# Mutating a minibinder against a Lonsdalea PadR domain protein

The target is the transcription regulator PadR N-terminal domain-containing protein from Lonsdalea.

Target sequence: MKKSLSHADAQPEEIGTQPPQRASRRAKVFNRHELFLLILYLTRINPTHGYEIIRSVEDYSQGAYIPSPGVIYPLLSTLESEGLAAGHEENGKKQFAITLRGRKYLDKQNDHLLTTLAKLKALVLTHNPRRVPDIDDAIENLKACIRKKLHRGNLNSEQIKHVRDAIDAAARAIDAL

Starting binder: GEEEYEREKRRLNRELEEIYAELKRRGDAGEEEEERAYAERQRELFRVRNAYERAERRRRRRR

In silico complex, binder last:
Amino acid sequence: MKKSLSHADAQPEEIGTQPPQRASRRAKVFNRHELFLLILYLTRINPTHGYEIIRSVEDYSQGAYIPSPGVIYPLLSTLESEGLAAGHEENGKKQFAITLRGRKYLDKQNDHLLTTLAKLKALVLTHNPRRVPDIDDAIENLKACIRKKLHRGNLNSEQIKHVRDAIDAAARAIDAL
Amino acid sequence: GEEEYEREKRRLNRELEEIYAELKRRGDAGEEEEERAYAERQRELFRVRNAYERAERRRRRRR
Repeated sequence: MKKSLSHADAQPEEIGTQPPQRASRRAKVFNRHELFLLILYLTRINPTHGYEIIRSVEDYSQGAYIPSPGVIYPLLSTLESEGLAAGHEENGKKQFAITLRGRKYLDKQNDHLLTTLAKLKALVLTHNPRRVPDIDDAIENLKACIRKKLHRGNLNSEQIKHVRDAIDAAARAIDAL
Repeated sequence: GEEEYEREKRRLNRELEEIYAELKRRGDAGEEEEERAYAERQRELFRVRNAYERAERRRRRRR
């Protein structure tokens, strides 16, 4: 069995020489191996365009980290060349999906993957310094209520309308402040 | 439509997960068979997504 995956060869491209911005001139957020695992993990949902992977990282980090195409696409190419993800191109767009070999690789790297996901979560918590805990708590409480209603009870169309109207009314009240 | 696409995507992903789970139970015995089955389902996922995207493009043009 070959352990043919070598991430040492990919390290030189991780130096973050970027335009001067106060927040973006910090040390790089993720090293190459961390991004490699994260991207592979995201291809498990099948099938995924490269731009959707970028958006997924942005969404998971709530905007705290937005990887560039120049970082993501070379890593996707490496994943494909090593057989960890399969690519399919049609109409000038390429989709990616994790292979069986890729799933085995993620299982072997599970501790590193979990650490990477925890790092991403921690980045979210520290990136939003203007968070107001009382508002965050209220939002999470609303989400929990909605999940409970949708999870166990099938809402009829009238009940769905009432939920939407309540949310819309709250939005209008907030806009009026 | 989108509901049919999401249903087919979930079904195929479940089948892919089942194939992987079977590979883990059997080890190397039957690996070639499981790899073929996995590849077939994955090709179907690509086809289903492509068909959905083509239909969405046609719908937007008519609007």

Every structure and outcome here is a computed prediction, and none comes from a measurement at the bench.

## Step 1: E34→L

After E34→L, the binder is predicted to bind tighter than the starting design. Position 34, on the binder's second helix, only grazes target L100 as either residue. Elsewhere, binder E31 settles against target K104, while binder Y38 loses its hydrogen bond to the backbone of target I98. An uncharged, oily side chain may be a better neighbour for L100, though the contacts offer little explanation. This variant becomes the current lead.

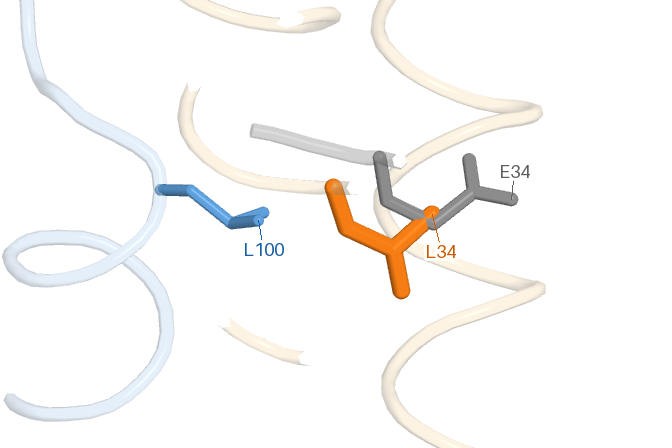
E34→L beside target L100, with the old side chain in gray, the new one in orange and target residues in blue. The close-ups each come from a single predicted structure, whose polar contacts are dashed; only those that persist from model to model count as bonds in the text.

## Step 2: R63→Q

For R63→Q, predicted binding persists unchanged relative to the current lead. This is the binder's last residue, in a loop, and neither arginine nor glutamine makes steady contact with the target. The mutation is not kept.

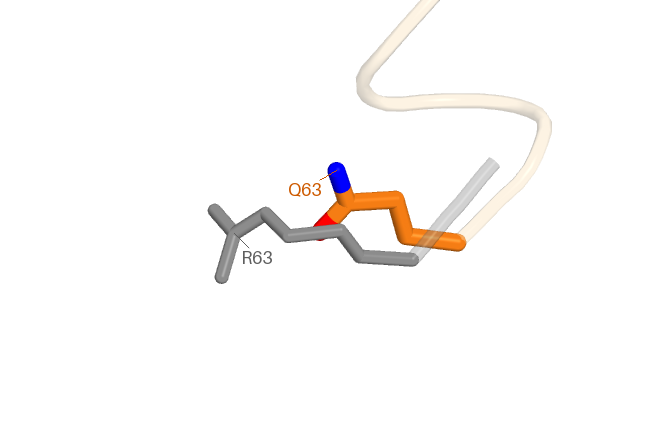
R63→Q, with no target residue near enough to draw.

## Step 3: Q42→E

Q42→E has essentially no predicted effect. On the second helix, binder Q42 rests against target A97 and hydrogen-bonds to the backbone of I98. Glutamate touches target A97 and T99 but gives up that bond. Meanwhile, binder Y38 recovers its own bond to I98 and binder N13 gains one to target N46, which may offset the loss. The current lead stands.

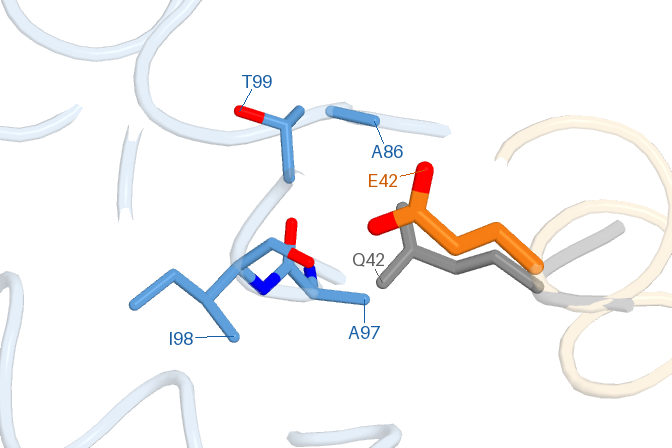
Q42→E near target A86, A97, I98 and T99.

## Step 4: E53→Y

Where E53→Y is made, the binder's computed affinity is preserved. E53, late in the second helix, hydrogen-bonds to target H49, whereas tyrosine finds no lasting partner. Binder R49 trades its salt bridge with target E52 for a hydrogen bond to Q95, and binder F46 loses touch with target F96. The bond to H49 appears dispensable, but tyrosine offers no gain and is set aside.

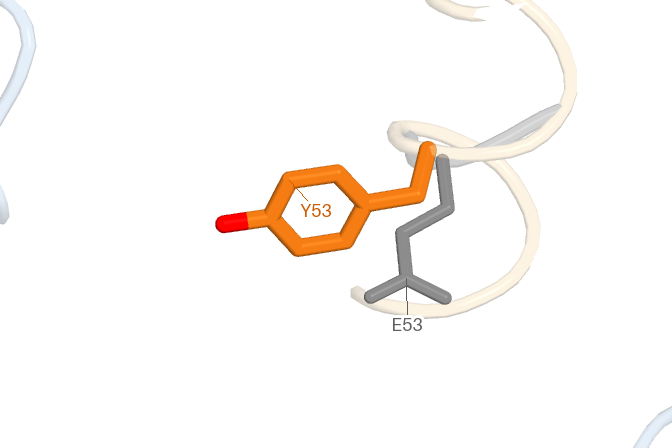
E53→Y with the old binder laid onto the new pose and no target residue near enough to draw.

## Step 5: E8→Q, Q42→M, R49→Y and N50→D

Our model suggests that E8→Q, Q42→M, R49→Y and N50→D together barely affect recognition of the target. Binder position 8, on the first helix, stays clear of the interface. On the second helix, M42 keeps the contact with target A97 but cannot hydrogen-bond to I98. Y49 still lies against target Q95, without arginine's salt bridge to E52 or its bond to the P47 backbone.

Binder N50 hydrogen-bonds to target H88, E90 and Q95. D50 retains only the bond to H88 and puts a negative charge beside E90. Individual gains and losses could be cancelling within the group, and none of these mutations is adopted here.

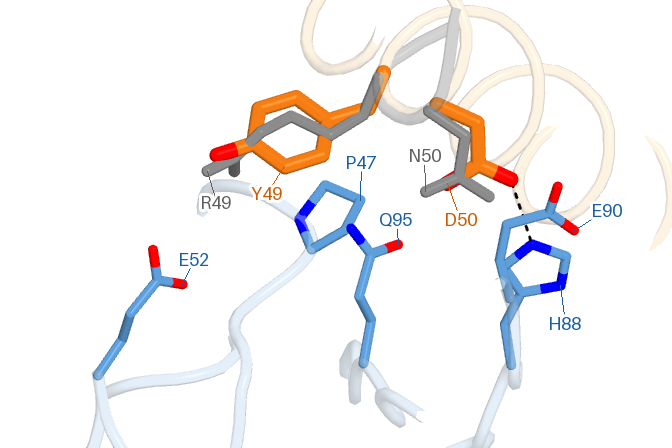
N50→D and R49→Y near target P47, E52, H88, E90 and Q95, with the old binder laid onto the new pose.

## Step 6: F46→Y

After F46→Y, the binder is expected to bind more loosely. Binder F46, midway along the second helix, lies across target P47 and the strand residues H88, Q95, F96 and A97. Tyrosine hydrogen-bonds to target E90 but loses F96 and A97, and binder N50 loses its bond to H88 and its close fit against E90. The added hydroxyl seems to draw the ring out of its seat and disturb its neighbour. F46 stays.

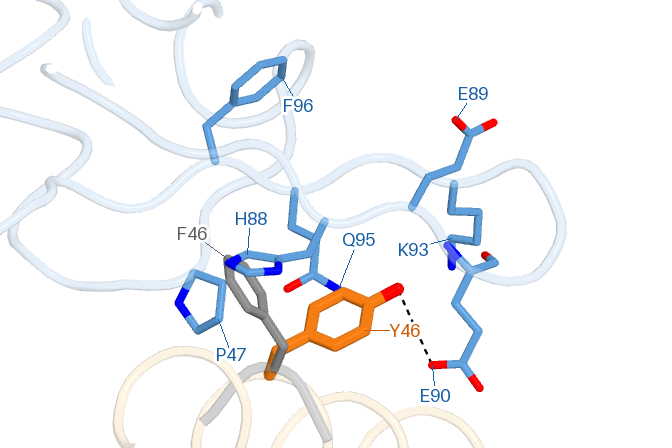
F46→Y among target P47, H88, E89, E90, K93, Q95 and F96.

## Step 7: Q42→N

With Q42→N, predicted binding improves on the current lead. Asparagine keeps the hydrogen bond to the backbone of target I98 and drops the contact with A97. No new contact accounts for the gain. The shorter amide may make the same bond with less flexibility to surrender, an option that neither glutamate nor methionine provides. The current lead now carries L34 and N42.

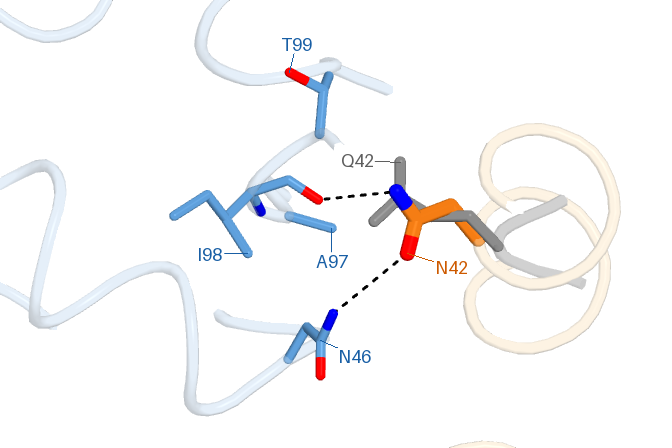
Q42→N near target N46, A97, I98 and T99, with the old binder laid onto the new pose.

## Step 8: F46→L

F46→L is predicted to be strongly unfavorable. Leucine still reaches target P47, H88 and Q95, but loses G87, F96 and A97, which phenylalanine touches in the current lead. Binder R49 also stops resting against target P47 and Q95, and binder N50 loses its bond to H88. Hydrophobicity alone appears insufficient, since this surface seems to need a broad, flat ring. The mutation is discarded.

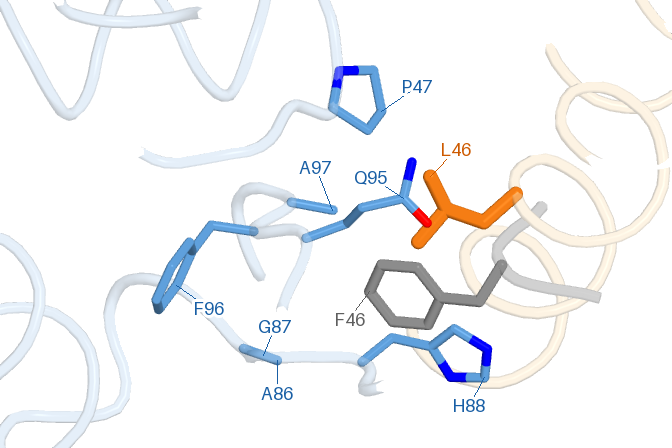
F46→L among target P47, A86, G87, H88, Q95, F96 and A97.

## Step 9: R49→K

Under R49→K, computed affinity holds steady. Lysine preserves the salt bridge with target E52 and the contacts with P47 and Q95, but not arginine's hydrogen bond to the P47 backbone. On the binder's first helix, K9 engages target N46 and E17 pairs with target R44, while binder E31 leaves K104. Either long, positive side chain seems to serve at 49, and the current lead is unchanged.

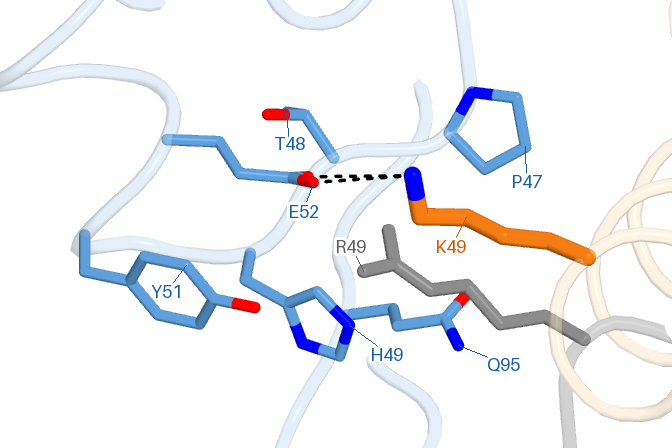
R49→K near target P47, T48, H49, Y51, E52 and Q95.

## Step 10: K24→E

Our model suggests that K24→E leaves recognition of the target about the same. Binder K24, on the first helix, has no steady partner. Glutamate brings a like charge close to target D107, and binder N13 gains a hydrogen bond to target N46. Any repulsion at this edge of the interface appears small or compensated. The mutation is not carried forward.

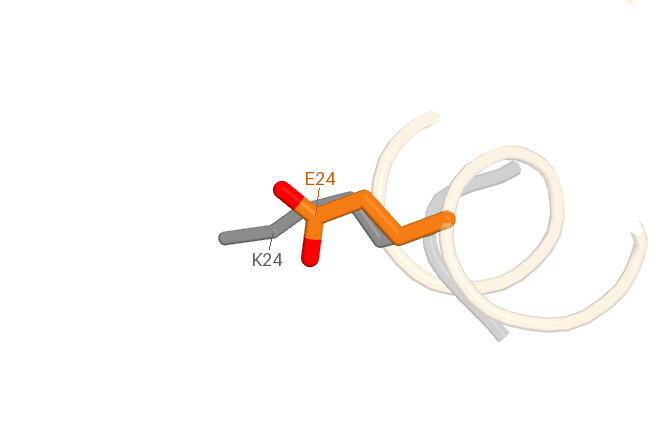
K24→E, with no target residue near enough to draw.

## Step 11: K9→V, Y38→T, R49→K and N50→D

After K9→V, Y38→T, R49→K and N50→D, the binder is predicted to bind tighter. On the first helix, K9 only brushes target N46 and P47, whereas V9 sets a nonpolar side chain against the P47 ring. On the second, T38 keeps tyrosine's contacts with target T99 and L100 but no longer reaches R103. K49 holds the salt bridge to target E52, loses the bond to the P47 backbone and adds contact with H49. D50 hydrogen-bonds to target H88 and Q95, though it now faces E90 with a like charge.

The first helix also engages more fully: binder N13 bonds to the backbone of target I45, and binder Y20 gains contact with K104 and D107. In exchange, the binder loses the contacts of E31 with target K104, F46 with P47, and R54 with E90.

R49→K alone is neutral in step 9, and N50→D belongs to a neutral group in step 5. That hints at a role for V9 or T38, but neither is tested alone. All four mutations enter the current lead.

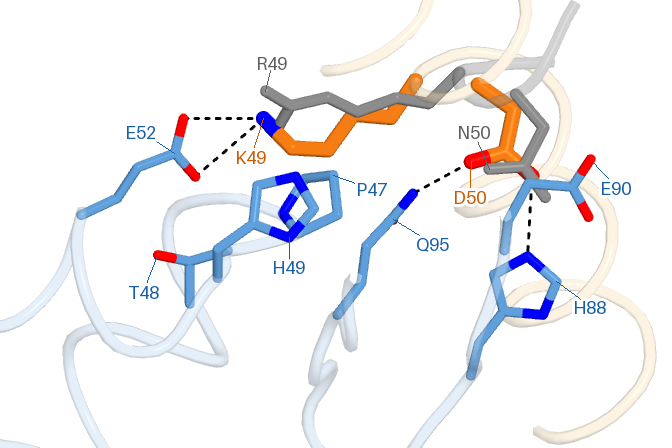
R49→K and N50→D near target P47, T48, H49, E52, H88, E90 and Q95.

## Step 12: D28→S, N42→E, L45→K and D50→N

With D28→S, N42→E, L45→K and D50→N, predicted binding deteriorates sharply. The variant cannot be placed reliably on the target, so only the old contacts can be read. Along the binder's second helix, D28 has no steady partner, N42 bonds to the backbone of target I98, L45 leans on P47, and D50 bonds to H88 and Q95.

Earlier designs tolerate E42 and N50, which casts suspicion on the charged lysine replacing leucine beside target P47. The cause is not isolated, however, and the set is dropped.

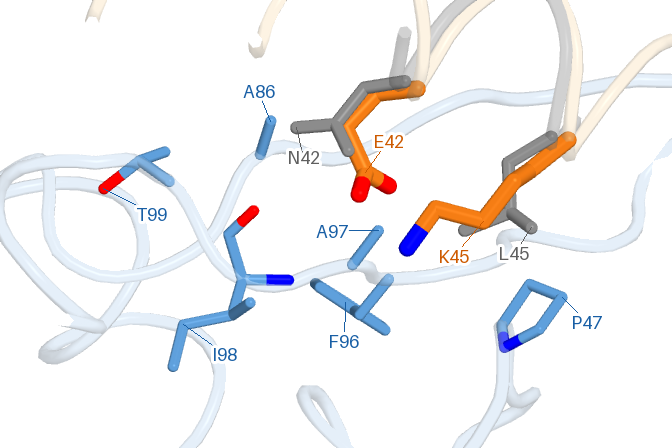
N42→E and L45→K near target P47, A86, F96, A97, I98 and T99, with the variant laid onto the earlier design's pose.

## Step 13: I19→M, T38→N, L45→V and F46→S

The combination of I19→M, T38→N, L45→V and F46→S is computed to be highly unfavorable. Its position on the target is too uncertain to assign contacts. In the current lead, binder I19 on the first helix and T38 on the second both touch target L100, L45 meets P47, and F46 covers H88, Q95, F96 and A97. Given step 8, replacing the ring with a small, polar serine is a plausible cause, though the other mutations may contribute. None is kept.

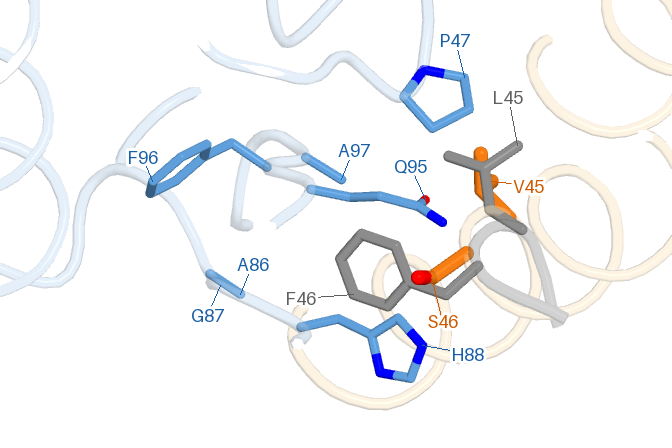
F46→S and L45→V near target P47, A86, G87, H88, Q95, F96 and A97, with the variant laid onto the earlier design's pose.

## Step 14: Y20→D

Where Y20→D is made, predicted affinity falls steeply. From the first helix, binder Y20 lies along target L100, R103, K104 and D107, and hydrogen-bonds to D107. Aspartate loses all of this and sets a negative charge near D107. Binder V9 also leaves target P47.

New contacts from binder L23 to target K104 and N42 to A97 do not make up the difference, nor does a salt bridge from binder K24 to D107. Lost ring surface and charge repulsion probably both matter. Y20 stays.

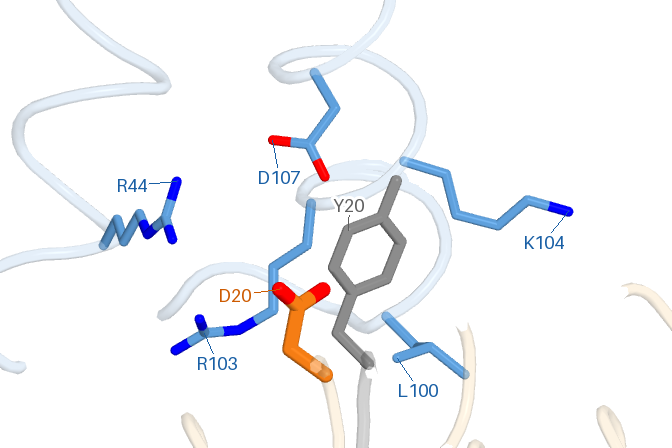
Y20→D near target R44, L100, R103, K104 and D107.

## Step 15: K49→E

Our model suggests that K49→E hinders recognition of the target. The salt bridge to target E52 gives way to a like-charge pairing, and contacts with P47 and H49 disappear while Q95 remains. Binder L23 gains contact with target K104, and N42 with A97. Since uncharged Y49 is tolerated within the group in step 5, repulsion may matter more than the missing bridge. The current lead keeps K49.

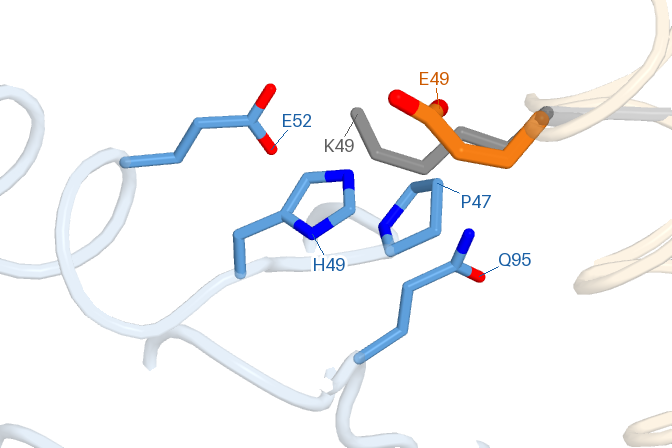
K49→E near target P47, H49, E52 and Q95, with the old binder laid onto the new pose.

## Step 16: F46→W

After F46→W, the binder is predicted to bind much more loosely. Tryptophan keeps target H88, Q95 and A97 and extends to A86 and G87, but loses F96. Binder L34 and N42 gain contact with target L100 and A97 respectively, while binder Y20 loses its hold on K104 and D107, including the hydrogen bond. The bulkier ring may shift the whole binder, unseating the other helix. The mutation is not adopted.

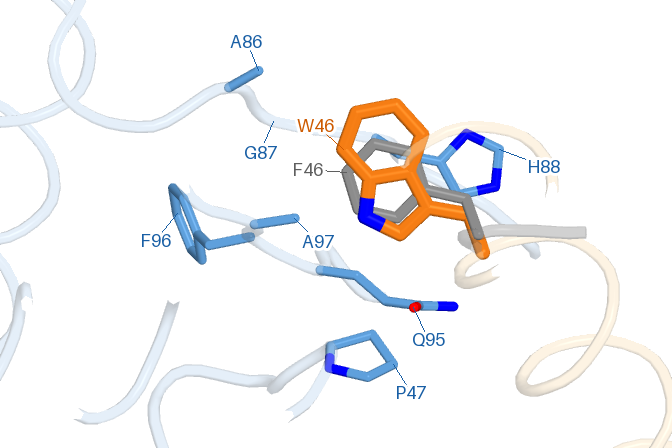
F46→W among target P47, A86, G87, H88, Q95, F96 and A97.

## The final design and what the target favors

The best design overall comes from step 11 and carries K9→V, E34→L, Y38→T, Q42→N, R49→K and N50→D. Its interface is modelled with confidence, and it is predicted to bind far better than the start.

Final binder: GEEEYEREVRRLNRELEEIYAELKRRGDAGEEELERATAERNRELFRVKDAYERAERRRRRRR

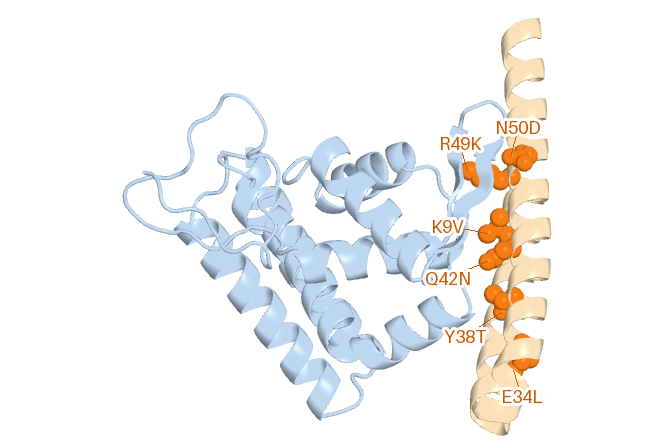
The final complex, with the target in pale blue, the binder in pale orange and side chains that differ from the start as orange spheres.

The predictions favor an aromatic anchor on each binder helix. Position 46 suits phenylalanine, lying over target H88, Q95, F96 and A97, and a hydroxylated, smaller or larger replacement fares worse. Position 20 suits tyrosine, stretched along target L100, R103 and K104 and bonded to D107, although aspartate is the only alternative tried.

Around these anchors, the predictions favor a short amide at binder 42 for the backbone of target I98, leucine over glutamate at 34 near L100, and lysine or arginine at 49 facing E52. The final design also covers target P47 with V9 and L45, and L100 with I19, L23, E35 and T38. Its N13 bonds to the backbone of target I45, E17 pairs with R44 and R103, and D50 bonds to H88 and Q95. The separate worth of these contacts is untested.

The predictions argue against reshaping F46 or placing an acidic residue at binder 20 or 49, and call for caution with L45, which changes only in groups that lose their pose. Like charges are not always costly in the models, since E24 and D50 are tolerated, and binder positions 24, 53 and 63 accept the substitutions tried with little predicted change.